A minibinder against Salinisphaera S-adenosylmethionine tRNA ribosyltransferase

The binder covers a surface of S-adenosylmethionine tRNA ribosyltransferase from Salinisphaera that is assembled from helices, loops and strands. The surface is rich in arginine, and also presents a serine near the start of a helix, an exposed tryptophan and a glycine-proline loop.

The target sequence, which may be one domain of the enzyme, is: MSTAFDTDSAHARERIAATIDRLLTRRGPGKTICPSEVARQLAADEGVAEPEQWRALMPAVRRVAGERAAAGDLVITQRGEPVDSATARGPVRIARAKRP

The starting binder, a helical protein of 78 residues, is: QSLSARAKRLADIVFDYLKDDYKKYGEEDEEELKEAVINAVLWVVEEELGEEIDDEELEKLSPKVLKFFKEYPKKEFN

Predicted starting complex, target first:
């Protein structure tokens, strides 16, 4: 079948991180993006075989965003407040971390 | 079970998730709100309600939910 995008690979992690950065930059300073739009853009950019497969990218998107939030690069928010992506229930947002 | 009826019911749930950010998003960035609604619709349908939604439905449903969501503060109920 078609070549699948291996979401566990170092290449995939780099592409996800780049997509997050591009979307945040495009949205503008002080704004947020959502995991679903990252997954949709990534699927389009990487030529993931079928459009519905973008939803399969959601766990990897959330994992990379969460790792970057733990590293201090991003913040993951819910209701405008920082949350731990591993434990948050409900939709979350991704933003650039503000520098101290 | 029309698309509009489903969108109206979902808007109440989605608004409950996003209401604390509503004023900020409605005043600052329409595209940010649009994407937040798409993300919330997907989560609510699949994770909270345990239902299935395909991409075509999500693409048709999300704009209708957004429309109802944007009308919410002009109505007498939440």
């Amino acid at each position: 079948m078609s070549t699948a995008f291996d979401t566990d690979s170092a290449h995939a992690r780099e592409r996800i991180a780049a997509t997050i950065d591009r979307l945040l930059t495009r949205r503008g300073p002080g704004k947020t993006i959502c995991p679903s739009e990252v997954a949709r853009q990534l699927a389009a950019d990487e030529g993931v075989a079928e459009p519905e497969q973008w939803r399969a990218l959601m766990p990897a998107v959330r994992r990379v965003a969460g790792e970057r939030a733990a590293a201090g690069d991003l913040v993951i928010t819910q209701r405008g407040e920082p949350v731990d992506s591993a434990t948050a229930r409900g939709p979350v947002r991704i933003a650039r971390a503000k520098r101290p | 079970q029309s698309l509009s009826a489903r969108a109206k019911r979902l808007a109440d749930i989605v608004f409950d998730y996003l209401k604390d950010d509503y004023k900020k998003y409605g005043e600052e960035d329409e595209e940010e709100l649009k994407e937040a609604v798409i993300n919330a619709v997907l989560w609510v349908v699949e994770e909270e309600l345990g239902e299935e939604i395909d991409d075509e439905e999500l693409e048709k449903l999300s704009p209708k939910v957004l429309k109802f969501f944007k009308e919410y503060p002009k109505k007498e109920f939440n």

All structures and outcomes here are predictions, and real binding may differ.

The binder's first helix lies against target Arg79, Gly90 and Pro91. Its second helix runs past target Thr32, Ser36 and Arg40, and the start of its third meets target Glu52, Trp54 and Arg55. Each mutant is made from the current lead, initially the starting design, and compared with it. Residues belong to the binder unless assigned to the target.

The first mutant combines Glu35Gly and Leu42Phe in the second helix with Leu58Pro in the third. Glu35 forms a salt bridge with target Arg40, and both leucines rest on target Trp54. The mutant is far inferior by the score, and no reliable complex emerges. Glycine and proline may destabilize the helices, obscuring any effect of the phenylalanine.

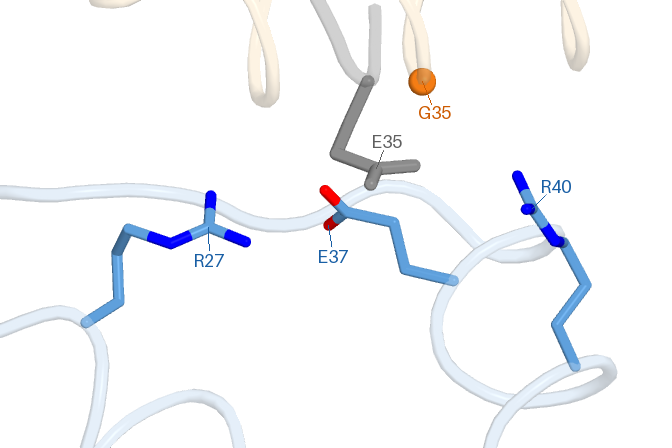
Glu35Gly near target Glu37 and Arg40, with the old side chain gray, the new one orange and target residues blue. Here and below, any dashes link polar atoms that lie close in one sampled model; some don't hold up in repeat predictions, and the text doesn't count them.

Next come Tyr17Trp, Glu27Arg and Asn39Asp. Tyr17, in the first helix, lies on target Gly90 and Pro91, loop residue Glu27 has no steady partner, and Asn39, in the second helix, hydrogen-bonds to the backbone and side chain of target Ser36. The combination is predicted to be helpful and becomes the current lead. Trp17 extends its contact to target Gln78 and Arg79, Asp39 keeps the serine bonds, and Arg27 stays free. The broader ring and a charged acceptor near a helix start are both plausible contributors.

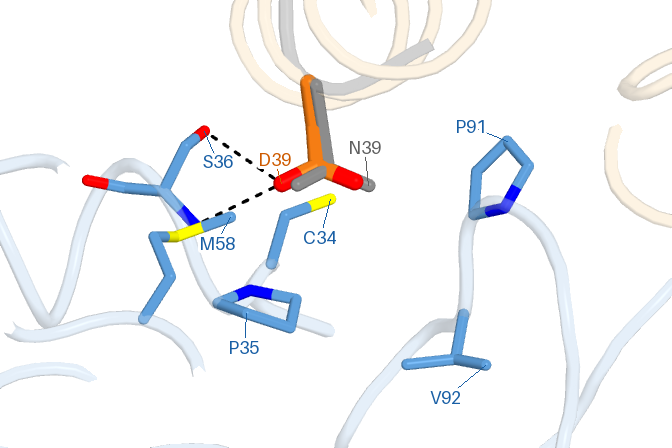
Asn39Asp beside target Cys34, Pro35 and Ser36.

Trp17Tyr is tried with Leu42Met, Asp54Ser and Asp55Glu. Loop residue Asp54 sits near target Glu52, while Asp55, in the third helix, bonds to target Glu52, Trp54 and Arg55. The prediction is strongly harmful. Tyr17 covers less surface, and Glu55 holds only target Trp54, so losses at both ends of the interface probably add up.

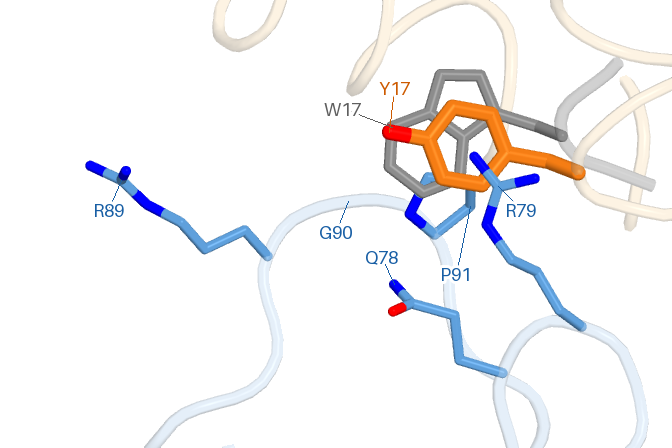
Trp17Tyr among target Gln78, Arg79, Gly90 and Pro91.

Glu31Ile, Glu32Arg and Ala36Met alter the second helix. Glu31 grazes target Arg27, Ala36 touches target Arg93, and Glu32 pairs with Arg93 while hydrogen-bonding to target Thr32. By the score, this mutant is much inferior. Arg32 loses those bonds and lies near target Arg26 and Arg27, suggesting charge repulsion.

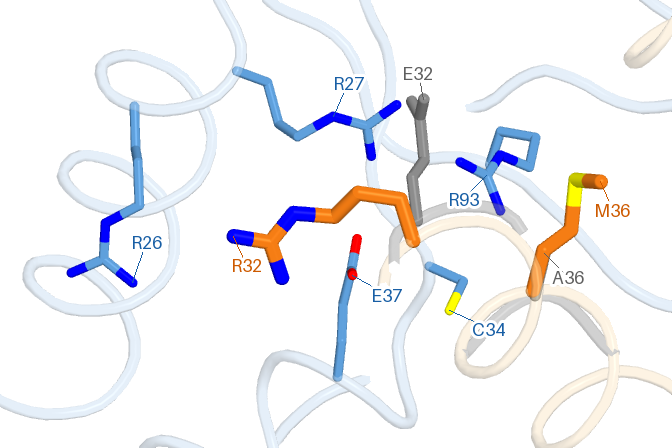
Glu32Arg and Ala36Met near target Arg26, Arg27 and Arg93, with the old binder laid onto the new pose.

Glu35Asp, Leu42Val and Asp55Pro change residues that meet target Arg40, Trp54 and Arg55. Together they are predicted to be harmful. Asp35 keeps its salt bridge, but Val42 hardly reaches the target and Pro55 loses the aspartate's polar bonds, making these two the likelier causes.

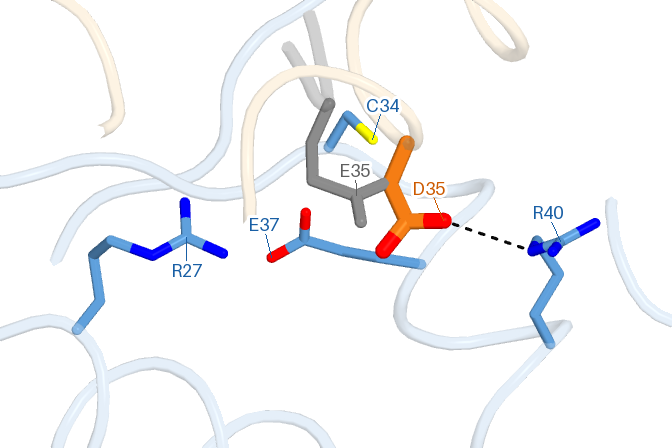
Glu35Asp beside target Glu37 and Arg40.

Another mutant carries Asp29Asn, Glu31Pro, Asp54Gly and Asp55Glu. Loop residue Asp29 pairs with target Lys31, as Asp55 does with target Arg55. The result is inferior by the score. Asn29 trades its salt bridge for a hydrogen bond, and Glu55 keeps its bridge but loses the hydrogen bonds to target Glu52. Proline and glycine may also disturb the backbone.

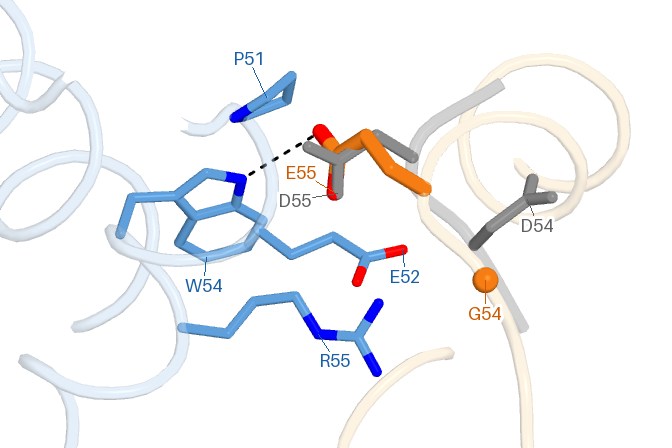
Asp55Glu and Asp54Gly near target Glu52, Trp54 and Arg55.

Asp21Asn, Glu32Ala, Asp39Leu and Leu42Ile span the site. Asp21, in the first helix, bonds to the backbone of target Arg79 and Gly80, and the others meet target Thr32, Ser36 and Trp54, respectively. The set is predicted to be very harmful, leaving the binder without a dependable placement. Removing several polar anchors at once is the likely reason.

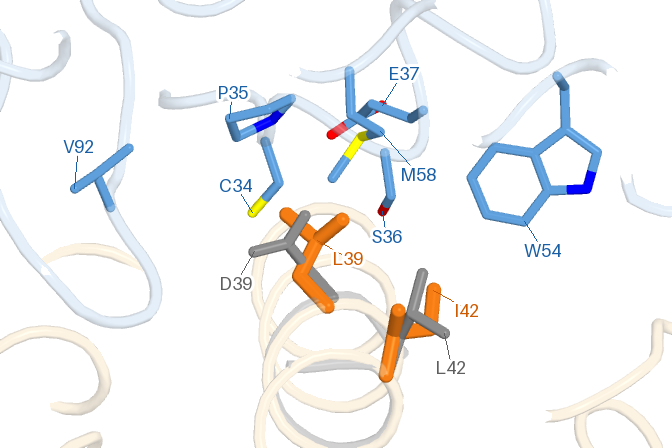
Asp39Leu and Leu42Ile near target Ser36 and Trp54, laid onto the earlier pose.

Trp17Leu, Glu35Asp, Trp43Tyr and Ile53Gln follow. Both tryptophans lie against target Gly90 and Pro91, and the backbone of loop residue Ile53 bonds to target Arg55. The mutant ranks far inferior, with no trustworthy pose. Smaller side chains may cover the glycine-proline loop too poorly.

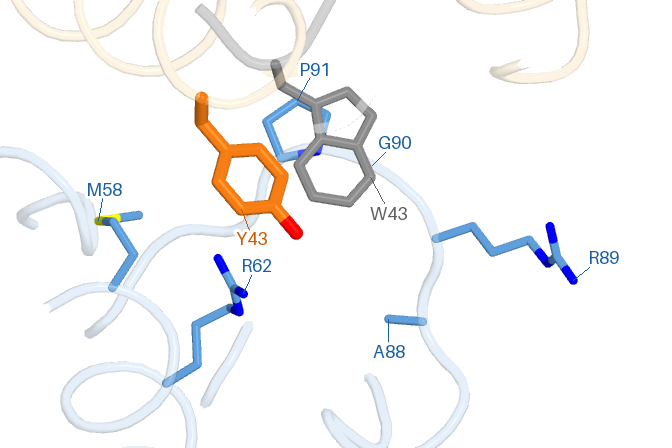
Trp43Tyr beside target Arg62, Arg89, Gly90 and Pro91.

Glu32Arg, Asp39Glu, Ala40Trp and Asp55Asn replace three hydrogen-bonding acids and an alanine that touches target Pro91. The predicted harm is large. Glu39 still bonds to target Ser36, and Trp40 adds contact with target Gly90. However, Arg32 gives up target Thr32 despite pairing with target Glu37, and Asn55 cannot form a salt bridge. These losses may outweigh the gains.

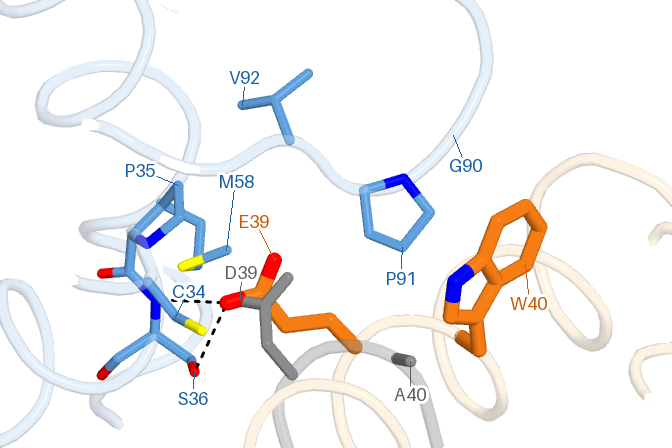
Asp39Glu and Ala40Trp near target Ser36, Met58, Gly90 and Pro91.

Lys24Leu, in a loop, accompanies Ile38Phe, Leu42Trp and Glu47Met in the second helix. Lys24 touches target Gly80, Ile38 grazes target Ser36 and Arg40, Leu42 rests on target Trp54 and Arg55, and Glu47 has no steady partner. Superior by the score, this mutant becomes the current lead. Phe38 lies against target Arg40 and Trp54, and Trp42 adds target Met58 to the leucine's contacts. Since Leu24 and Met47 make no lasting contact, the gain probably comes from the rings, whose flat faces suit tryptophan and arginine neighbors.

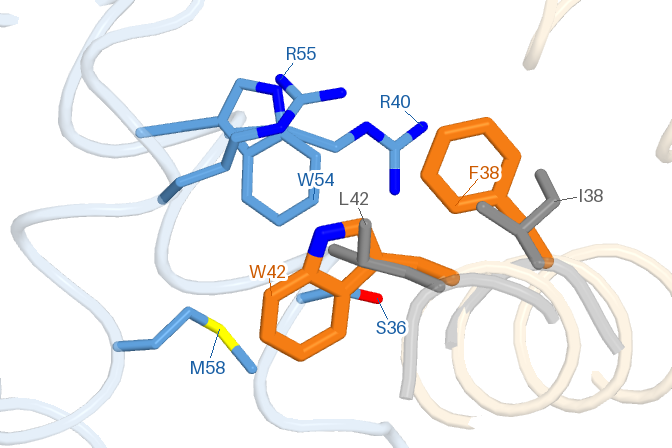
Leu42Trp and Ile38Phe beside target Arg40, Trp54, Arg55 and Met58.

The next set is Tyr22Asp, Ala36Glu, Ala40Leu and Asp54Glu. Loop residue Tyr22 skims target Arg93, and the alanines sit against target Arg93 and Pro91. It is predicted to be very harmful. Glu36 gains a salt bridge to target Arg93, but the first helix loses bonds to target Arg79 and Gly80. Larger side chains at the alanine positions may wedge the surfaces apart.

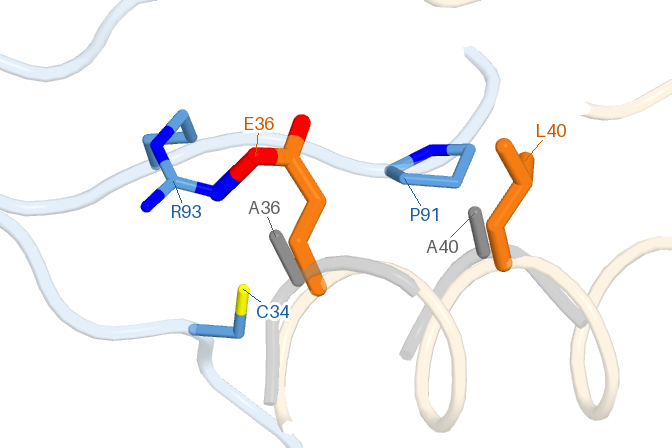
Ala36Glu and Ala40Leu near target Cys34, Pro91 and Arg93.

Leu18Met, Glu28Asp, Asp39Pro and Asp55Glu affect a faint contact with target Pro91 and bonds to target Arg93, Ser36 and Arg55, respectively. The score marks the mutant as far inferior, and its placement is uncertain. Proline is a likely cause, since it cannot make the aspartate's bonds and tends to break helices.

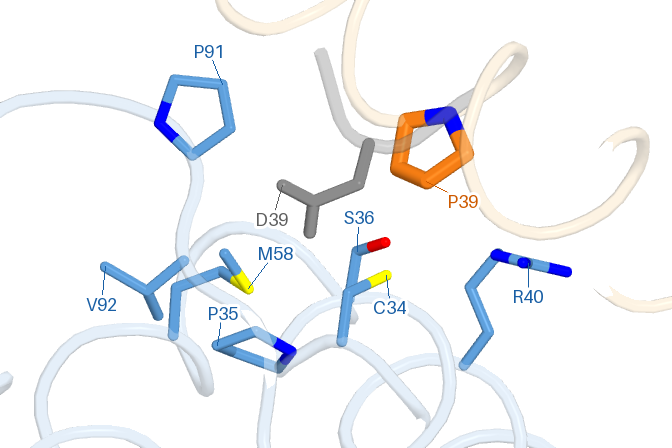
Asp39Pro beside target Cys34, Pro35 and Ser36.

Tyr22Phe and Asp29Ser change loop residues now only in glancing contact, while Asp55Lys changes a partner of target Trp54 and Arg55. The prediction is harmful. Lys55 retains only target Glu52, plausibly because its charge is unwelcome beside the arginine. Elsewhere, Glu32 loses its bridge to target Arg93.

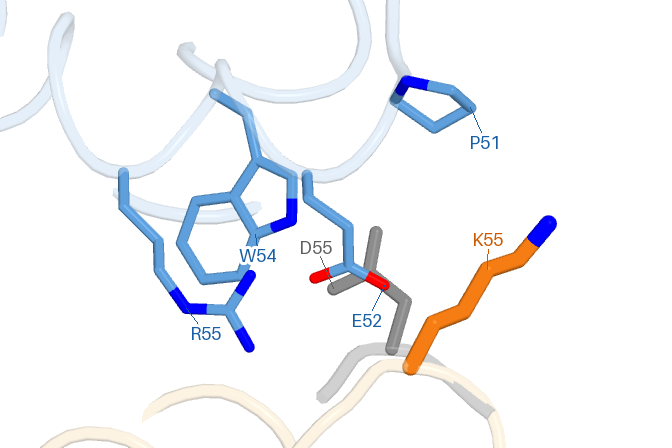
Asp55Lys near target Glu52, Trp54 and Arg55.

Tyr22Asn, Glu28Tyr, Phe38Glu and Asp39Val come together. Glu28 pairs with target Arg93, Phe38 covers target Arg40 and Trp54, and Asp39 holds target Ser36. This mutant is greatly inferior by the score and has no convincing pose, perhaps because aromatic packing and polar bonds are removed together.

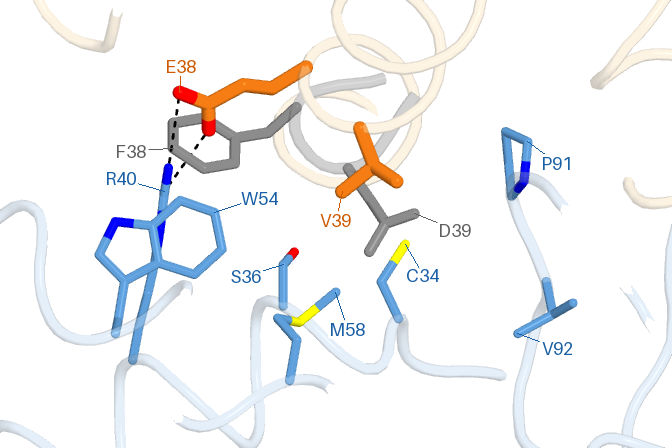
Asp39Val and Phe38Glu near target Ser36, Arg40 and Trp54.

Glu31Arg, Glu32Trp and Asp55Arg replace acids near target Arg27, Arg93 and Arg55. They are predicted to be severely harmful, and no reliable complex forms in the model. Added positive charge probably suits this arginine-rich surface poorly.

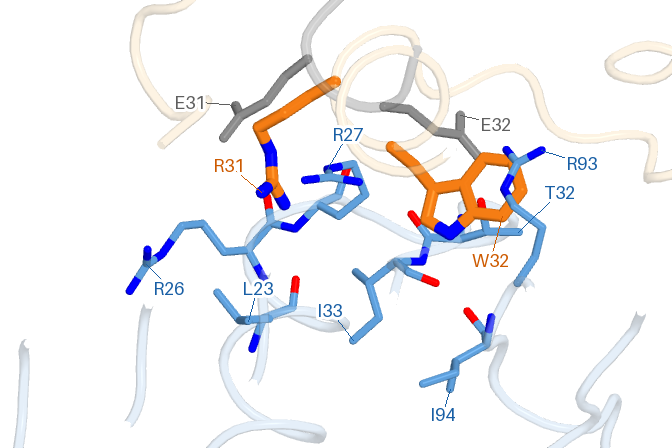
Glu32Trp and Glu31Arg near target Arg27, Thr32 and Arg93, laid onto the earlier pose.

In Asp21His, Ala36Gln, Asp39Phe and Asp54Trp, the old residues face target Gly80, Arg93, Ser36 and Glu52, respectively. The outcome is far inferior by the score, with the binder's position unresolved. Every replacement is larger, so crowding may compound the loss of hydrogen bonds.

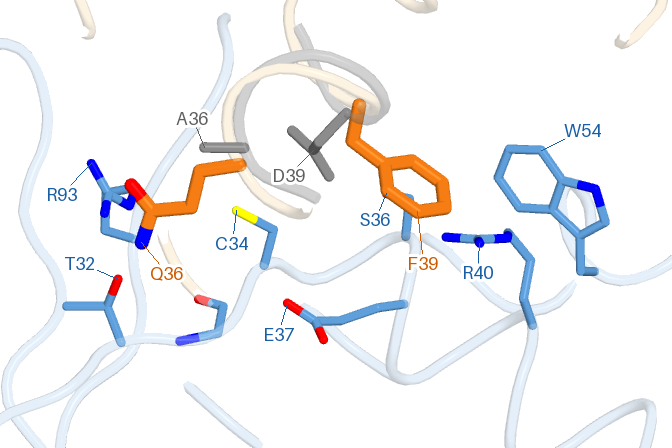
Asp39Phe and Ala36Gln near target Cys34, Ser36 and Arg93, laid onto the earlier pose.

Glu31Phe, Glu32Leu and Asp39Ile put hydrophobic groups where acids meet target Arg27, Thr32 and Ser36. Substantial harm is predicted, and no dependable pose appears. The likely reason is that these side chains cannot hydrogen-bond to the threonine or serine.

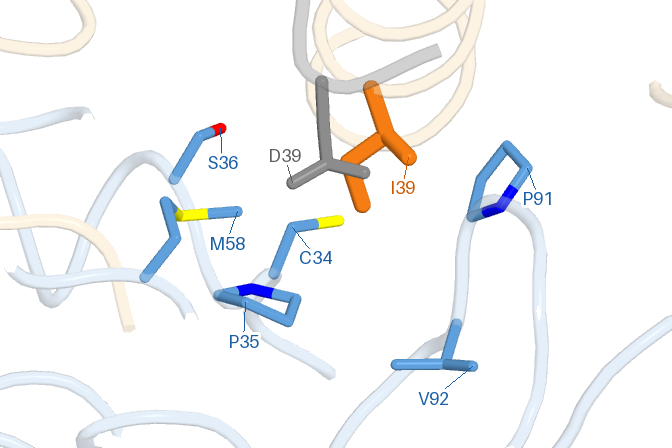
Asp39Ile beside target Cys34, Ser36 and Pro91, laid onto the earlier pose.

Leu18Val, Tyr22Lys and Asp54Ala change marginal contacts, alongside Glu32Arg at the partner of target Thr32 and Arg93. The mutant is much inferior by the score. The binder shifts, Arg32 touches only target Arg27, and Asp21 loses its hold on the target backbone. Charge reversal at position 32 is again a plausible cause.

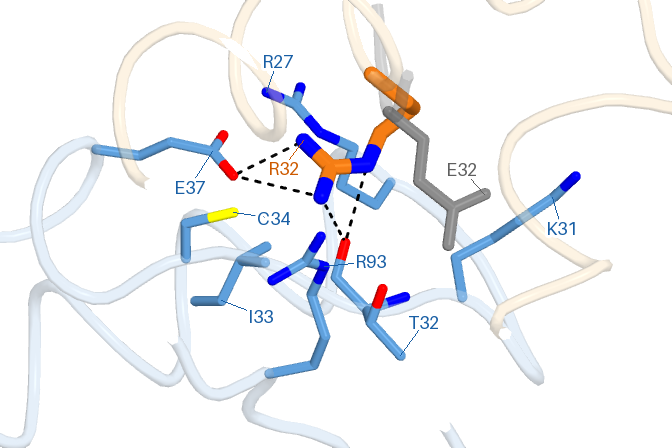
Glu32Arg among target Arg27, Thr32 and Arg93.

The best design carries Tyr17Trp, Lys24Leu, Glu27Arg, Ile38Phe, Asn39Asp, Leu42Trp and Glu47Met. It is far superior to the start by the score, and its interface is predicted with confidence.

Its sequence is: QSLSARAKRLADIVFDWLKDDYKLYGREDEEELKEAVFDAVWWVVEMELGEEIDDEELEKLSPKVLKFFKEYPKKEFN

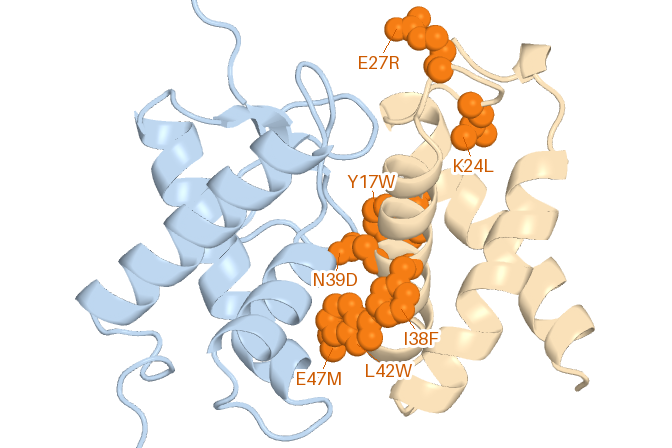
The final complex, with the target pale blue, the binder pale orange and side chains that differ from the start as orange spheres.

Because the mutations come in groups, preferences at single positions remain inferences. The predictions favor precisely placed acids: Asp21 at the backbone of target Arg79 and Gly80, Glu32 at target Thr32 and Arg93, Asp39 at target Ser36, and Asp55 at target Trp54 and Arg55. Length appears to matter along with charge, since glutamate at 39 or 55 occurs only in inferior mutants. Around these anchors they favor broad rings, with Trp17 and Trp43 on the target's glycine-proline loop and Phe38 and Trp42 around target Trp54, while positions 36 and 40 stay small. They disfavor positive charge at 32 or 55, hydrophobic side chains at 32 or 39, and proline or glycine within the helices.